The starting design is a 79-residue minibinder that lays its first helix across the target, a helix-turn-helix domain-containing protein from Micrococcaceae. Its second and third helices add contacts at the edges. The structures and outcomes described here all come from a prediction model, and real binding may differ.

Target sequence: MSIKNASAINGSEAAARPRFLTIAQVADELSVNEHLVRGLIKNLELRAFQVGGRGQWRIGRDDLEAYIATAYERAAQQIAAEPPSEGEVE

Starting design: SEEEARRHALLIFGIFLGILEKALEKYGKDPKKIKKVLKRLLKELKEEAKENPALKRIYPKFKKKLEKIVEEHIKKANQ

Here is the predicted structure of the unmutated complex.
């Protein structure tokens, strides 16, 4: 289903801050595929819960933002913890 | 922008570090399972690099860092 309405941008700014996100919305915000997001939920890396009779996944905004901050921190720590350069470091 | 692409590449790397760290905690005495997880993670990281030019550029460095983490963990776990 294609969305062609440019006015949705204004509504999406107000709605672009949902307190709870779907898997598709999380994947879009992280710019990764949904398979990766489902894996994070399965591994208990990203907190999520199910709603409705069909068990649809939802991720809290605060939990997503905390996960993102932790991911950046992990990456920064690995880059800063560069071992001595003995011909294999960059 | 290029800065956004670089920040995104770091985010993806951090995500994969977290997944690897969980696997090391879970499978700390089983190098076969840890190496299998690493191999799968590197394949997935390479797939993400196809759509992120900044990640593609630094993928060899990220791969090397993930491999080194696993090698050091296995060495300590197996004595």
């Amino acid at each position: 289903m294609s969305i062609k309405n440019a006015s949705a941008i204004n509504g999406s700014e107000a709605a672009a801050r949902p307190r709870f996100l779907t898997i598709a919305q999380v994947a879009d915000e992280l710019s990764v595929n949904e398979h990766l997001v489902r894996g994070l939920i399965k591994n208990l890396e990203l907190r999520a819960f199910q709603v409705g009779g069909r068990g649809q996944w939802r991720i809290g905004r605060d939990d997503l933002e905390a996960y993102i901050a932790t991911a950046y921190e992990r990456a920064a720590q690995q880059i800063a913890a560069e071992p001595p350069s003995e011909g294999e470091v960059e | 922008s290029e800065e956004e692409a670089r920040r995104h590449a770091l985010l993806i790397f951090g995500i994969f570090l977290g997944i690897l760290e969980k696997a090391l905690e879970k499978y700390g005495k089983d190098p076969k399972k840890i190496k299998k997880v690493l191999k799968r993670l590197l394949k997935e990281l390479k797939e993400e690099a196809k759509e992120n030019p900044a990640l593609k550029r630094i993928y060899p460095k990220f791969k090397k860092k993930l491999e080194k983490i696993v090698e050091e963990h296995i060495k300590k776990a197996n004595q």

Each mutant is built on, and compared with, the template: the highest-ranking design up to that point.

## L11R and K68L

Q: Binder L11 rests against target I68 and Y72, while binder K68 has no lasting contact with the target. What do L11R and K68L do?

A: The mutant ranks far lower. R11 keeps target I68 but loses Y72, and binder F13 leaves target Q78. L68 makes no contact, so the likelier cause is the charge placed against a nonpolar patch.

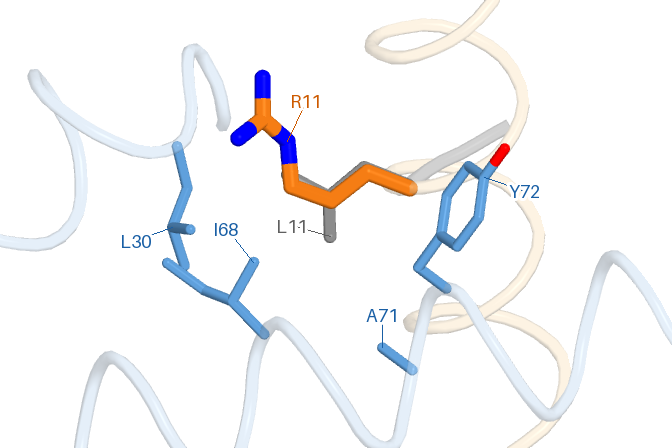
L11R near target I68 and Y72, with the old side chain in gray, the new one in orange and target residues in blue. Throughout, dashed lines are the polar contacts of just the one model drawn; the discussion ignores those that don't recur across predictions.

## L11K and R40K

Q: What if L11K replaces that same leucine, while R40K replaces an arginine that grazes target H35?

A: Again the design ranks far lower. K11 still meets target I68 and Y72, and K40 touches nothing consistently. Binder I15 gains target L30, but binder H8 and F13 both lose contacts. Lysine's carbon chain can mimic leucine, yet its charged tip probably suits this patch poorly.

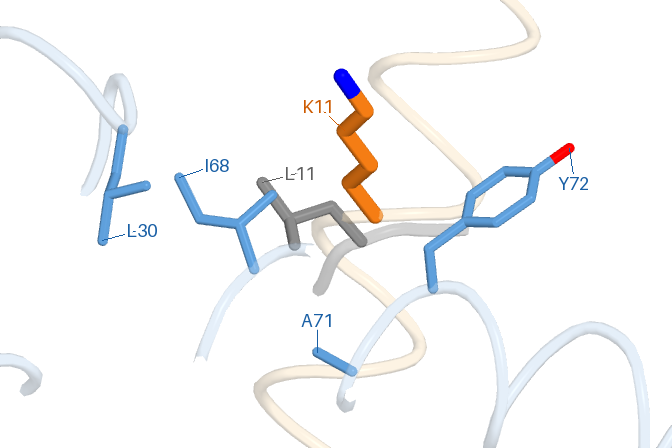
L11K beside target L30, I68, A71 and Y72.

## F13R and G18K

Q: Binder F13 lies against target A75 and Q78, and binder G18 just brushes target E45 and R74. How do F13R and G18K fare?

A: They rank far lower, and the model cannot place the binder with confidence. Losing an aromatic contact could be responsible, as could forcing a long side chain into glycine's space.

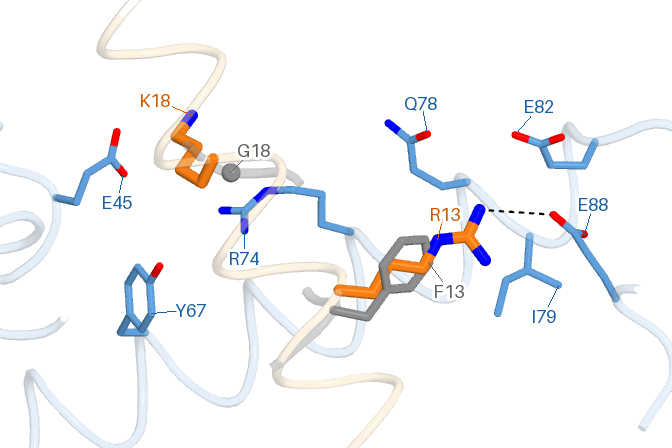
G18K and F13R, with target residues including E45, R74 and Q78.

## L10M and K61R

Q: Binder L10 touches target Y72, and binder K61 has no regular partner. What comes of L10M with K61R?

A: The ranking holds about level, so the template stays. M10 extends to target A75 and I79 as well as Y72, and R61 forms a salt bridge with target E82. These extra contacts bring no evident gain.

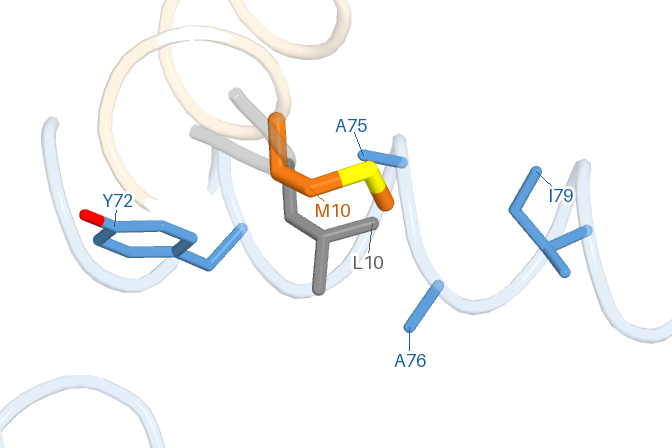
L10M beside target Y72, A75 and I79.

## E44Q and I69R

Q: Binder E44 skims target H35 and L36, and binder I69 skims target Q78. Do E44Q and I69R matter?

A: The mutant ranks about the same and is not kept. Q44 settles against target L36, R69 finds no partner, and the salt bridge from binder E21 to target R74 disappears. That bridge may be dispensable.

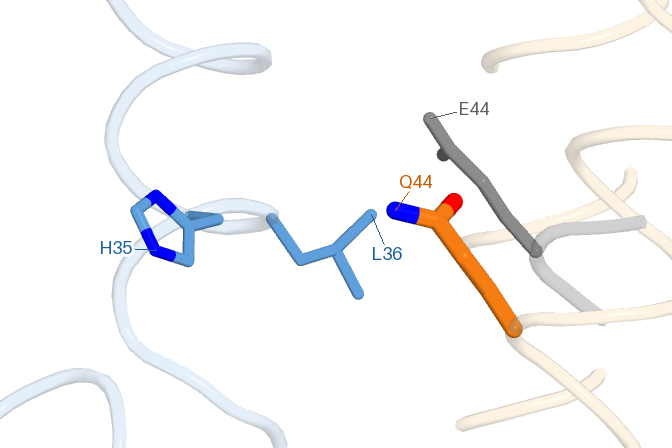
E44Q next to target H35 and L36.

## F13Y and L17R

Q: Binder F13 covers target A75 and Q78, while binder L17 leans on target R74 and Q78. What happens with F13Y and L17R?

A: This pair ranks far lower. Y13 keeps the old contacts, and R17 hydrogen-bonds to target Q78 and the backbone of R74, while binder E48 loses its hydrogen bond to target N33. A positive charge beside target R74 may cost more than the new bonds repay, though the tyrosine could also contribute.

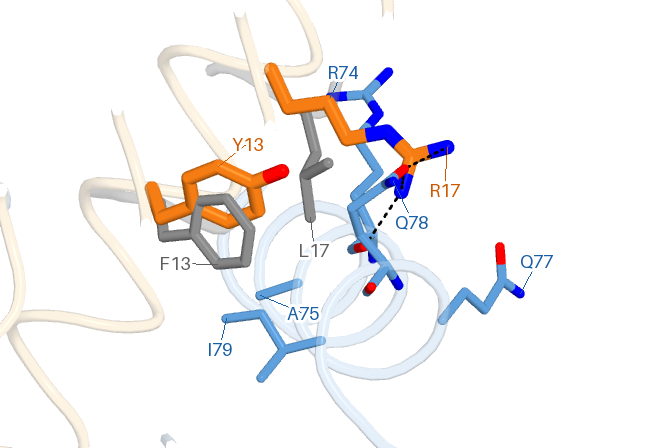
L17R and F13Y near target R74, A75 and Q78.

## R7K and L17V

Q: Binder R7 lies against target Y72 and shares a backbone hydrogen bond with it. What if R7K accompanies L17V, at the leucine touching target R74 and Q78?

A: The rank hardly moves, and the template is unchanged. K7 keeps the hydrogen bond without the side-chain packing, and V17 reaches both of leucine's partners. A smaller aliphatic residue seems sufficient at 17.

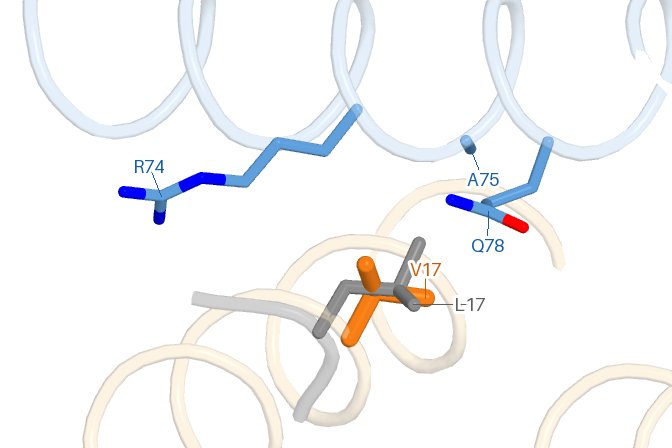
L17V beside target R74, A75 and Q78.

## L17F and G18R

Q: Binder L17 contacts target R74 and Q78, and binder G18 passes close to target E45 and R74. What follows from L17F and G18R?

A: The result ranks far lower. F17 retains only target Q78. R18 forms a salt bridge with target E45 and presses against Y67, T70 and A71. Despite these contacts, two large neighbors may crowd the helix out of its preferred position.

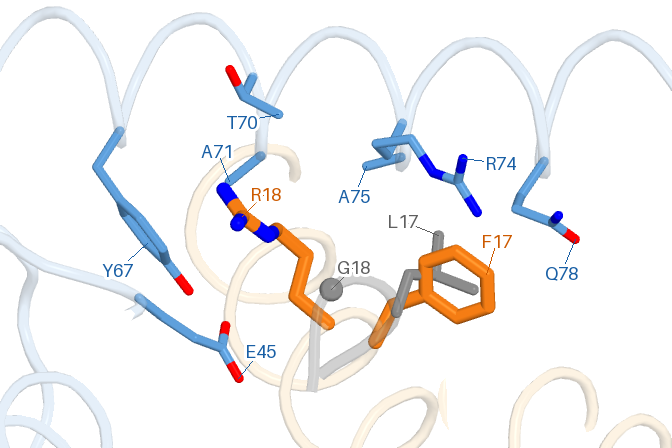
G18R and L17F among target E45, Y67, T70, A71, R74 and Q78.

## I15V and L17F

Q: Binder I15 touches target L40 and Y67. How does I15V do alongside L17F, at the position facing target R74 and Q78?

A: It ranks far lower. F17 keeps both partners, but V15 no longer reaches target L40, and binder H8 and I12 lose their hold on target L30, S31 and V32. Too little bulk at 15 or too much at 17 could explain this.

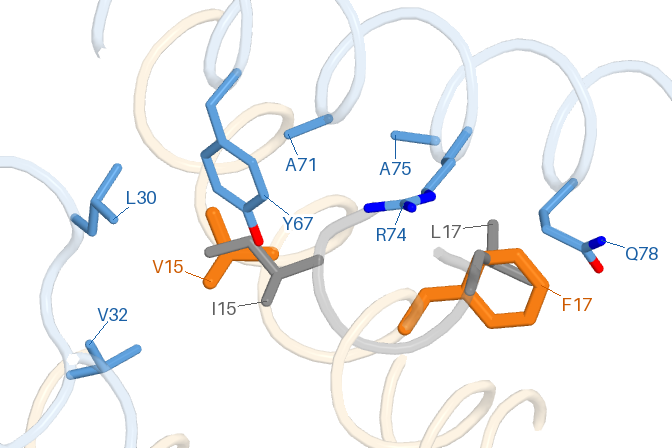
I15V and L17F, with target residues including Y67, R74 and Q78.

## H8F and L11F

Q: Binder H8 touches target S31 and hydrogen-bonds to the backbone of L30 and S31. Binder L11 sits against target I68 and Y72. What about H8F with L11F?

A: The double substitution ranks far lower. F8 stays beside target S31 but cannot make histidine's hydrogen bonds. F11 adds target L30 and A71, and binder I15 gains target L36, while binder I12 loses target V32. The missing bonds or an oversized ring at 11 may be responsible.

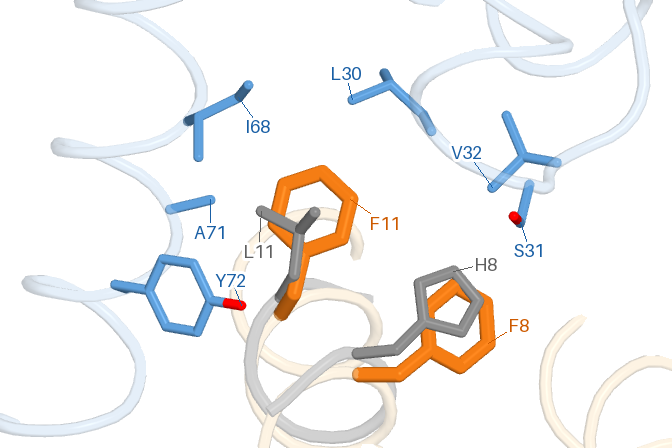
L11F and H8F near target L30, S31, I68, A71 and Y72.

## L10F and L11S

Q: Binder L10 and L11 both contact target Y72, and L11 also meets target I68. Where do L10F and L11S leave the design?

A: It ranks far lower. F10 spreads over target Y72, A75 and I79, but S11 only grazes its neighbors. Contacts shift along the helix, with binder H8 and I12 losing theirs and G14, I15 and I19 gaining new ones. Every replacement for L11 has now accompanied a large drop, suggesting that both its size and its nonpolar character matter.

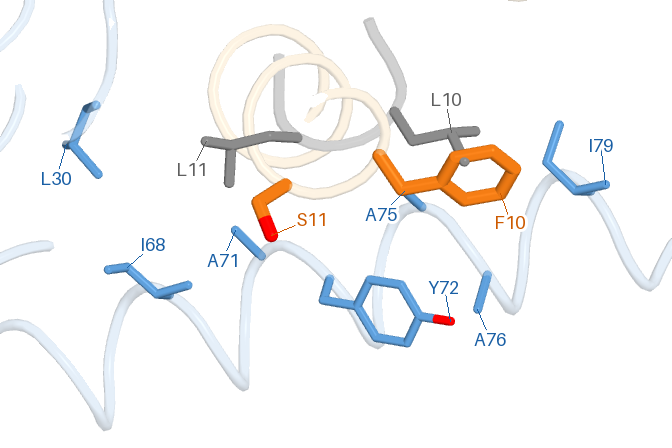
L10F and L11S near target I68, A71, Y72, A75 and I79.

## R40S and K64H

Q: Binder R40 has only a glancing contact with target H35, and binder K64 has no stable one. What is the effect of R40S and K64H?

A: The mutant ranks level with the template, which stays. Neither new residue engages the target, so both positions probably lie outside the working interface.

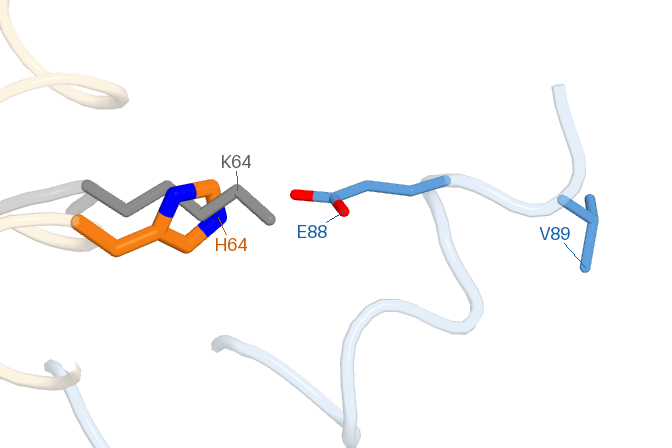
K64H with target E88 and V89.

## R40Q and K61R

Q: What about R40Q, at the same spot near target H35, with K61R at an unpartnered lysine?

A: Again the ranking is essentially unchanged, and neither substitution carries forward. Both residues stay clear of the target. The earlier salt bridge from R61 to target E82 does not recur, suggesting a loose pairing.

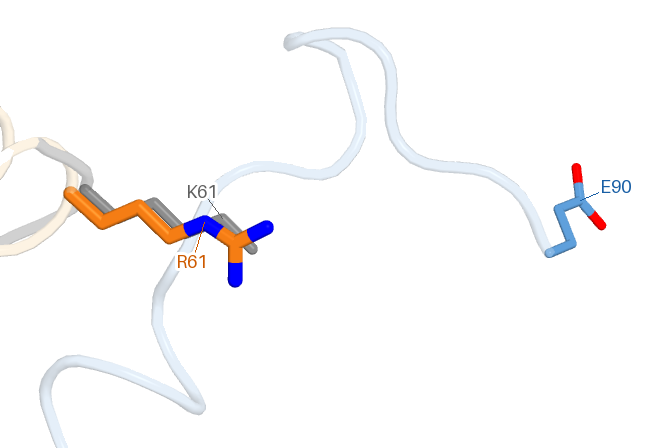
K61R with target E90.

## G18E and R40Q

Q: Binder G18 lightly touches target E45 and R74, as binder R40 does target H35. How does G18E with R40Q compare?

A: It ranks far lower, with no reliable predicted placement. R40Q was tolerated in the previous mutant, which points to G18E. Lysine, arginine and glutamate at 18 all appear in much lower-ranking designs, so limited room is a likelier explanation than the sign of the charge.

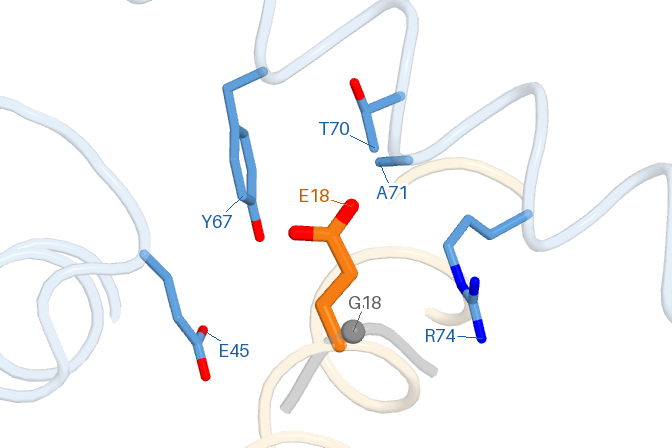
G18E among target E45, Y67, T70, A71 and R74.

## I19M and E48I

Q: Binder I19 rests on target L40. Binder E48 touches target V32 and hydrogen-bonds to target N33. What do I19M and E48I bring?

A: The mutant ranks higher and becomes the template. M19 spans target L36 and L40. I48 keeps target V32 without the hydrogen bond, and binder I12 loses its V32 contact. Both substitutions plausibly suit this nonpolar surface, one through reach and the other by removing a charge, but their contributions cannot be separated.

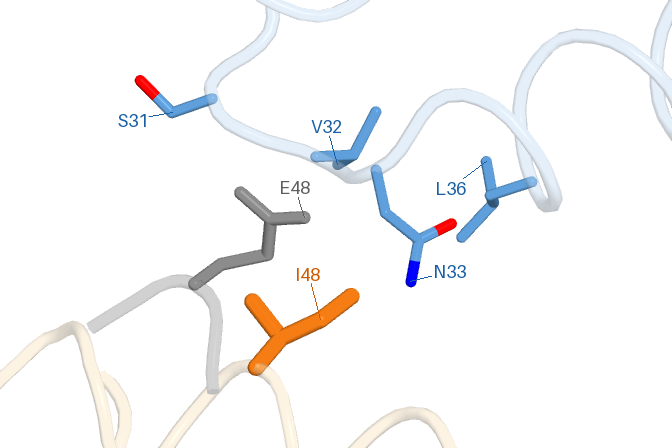
E48I beside target S31, V32, N33 and L36.

## R6K and I15M

Q: In the new template, binder R6 has no persistent target contact, and binder I15 meets target L40 and Y67. What happens with R6K and I15M?

A: This design ranks higher, and both substitutions carry forward. K6 remains away from the target. M15 keeps target Y67 and trades L40 for L30. With M19 already covering target L40, a flexible methionine may fill the surface better, although it is never tested without R6K.

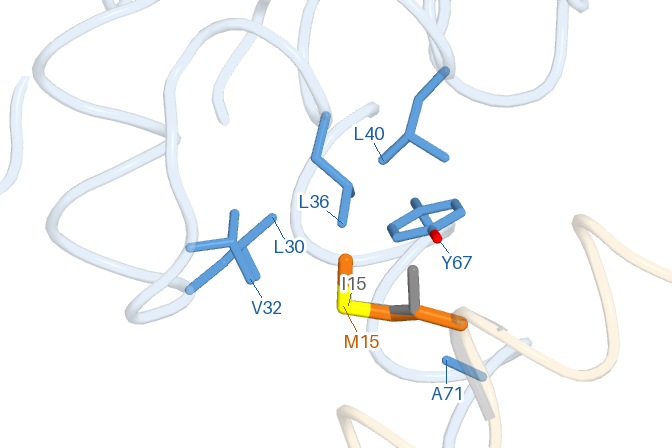
I15M among target L30, L36, L40 and Y67.

## K64R and K65L

Q: Binder K64 is unpartnered, and in this template binder K65 only brushes target Q78 and E82. Do K64R and K65L change anything?

A: The pair ranks about the same and is left behind. R64 makes no contact, L65 lies against target E82, and binder F13 gains target I79. This edge apparently does not depend on a charge at 65.

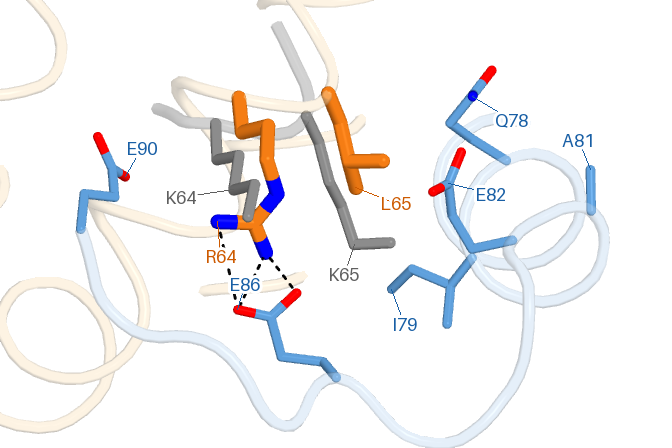
K65L and K64R, with target residues including Q78, I79 and E82.

## K22R and K64R

Q: Binder K22 lies against target E45. How does K22R fare with K64R, at the lysine that lacks a partner?

A: It ranks neither clearly higher nor lower, so the template stands. R22 adds a salt bridge to target E45 and a contact with N43, while R64 again stays free. Exposed salt bridges compete with water, which may explain the lack of gain.

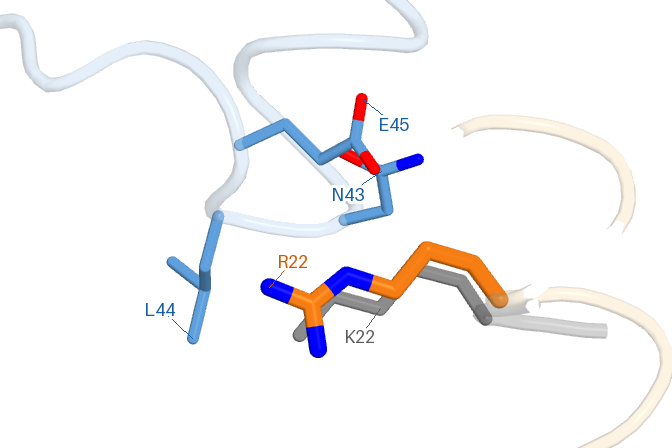
K22R beside target N43, L44 and E45.

## What this target wants

The best design carries R6K, I15M, I19M and E48I. It ranks higher than the start, and its interface is predicted with confidence.

Final design: SEEEAKRHALLIFGMFLGMLEKALEKYGKDPKKIKKVLKRLLKELKEIAKENPALKRIYPKFKKKLEKIVEEHIKKANQ

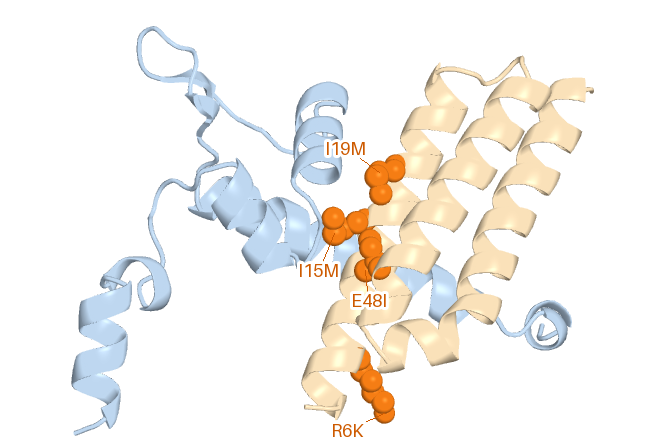
The final complex, with the target in pale blue, the binder in pale orange and the side chains that differ from the start as orange spheres.

The predictions favor a largely nonpolar face on the binder's first helix. Leucine at 11 fits target I68 and Y72, with L10 alongside. Methionines at 15 and 19 cover target L30, Y67, L36 and L40, helped by F16. F13 meets target A75 and Q78, and leucine or valine at 17 lies against target R74 and Q78. Position 18 is best left as glycine, and isoleucine at 48 is part of a favored pair.

The rim is more permissive. Binder positions 40, 61, 64 and 65 accept substitutions, and extra salt bridges to target E45 or E82 bring no clear predicted benefit.

Because the substitutions come in pairs, the warnings are inferences. The predictions argue against charge at 11, 13 or 17, a much smaller or larger residue at 11, a shorter one at 15, phenylalanine at 8 or 17, and long charged side chains at 18, even where these add contacts.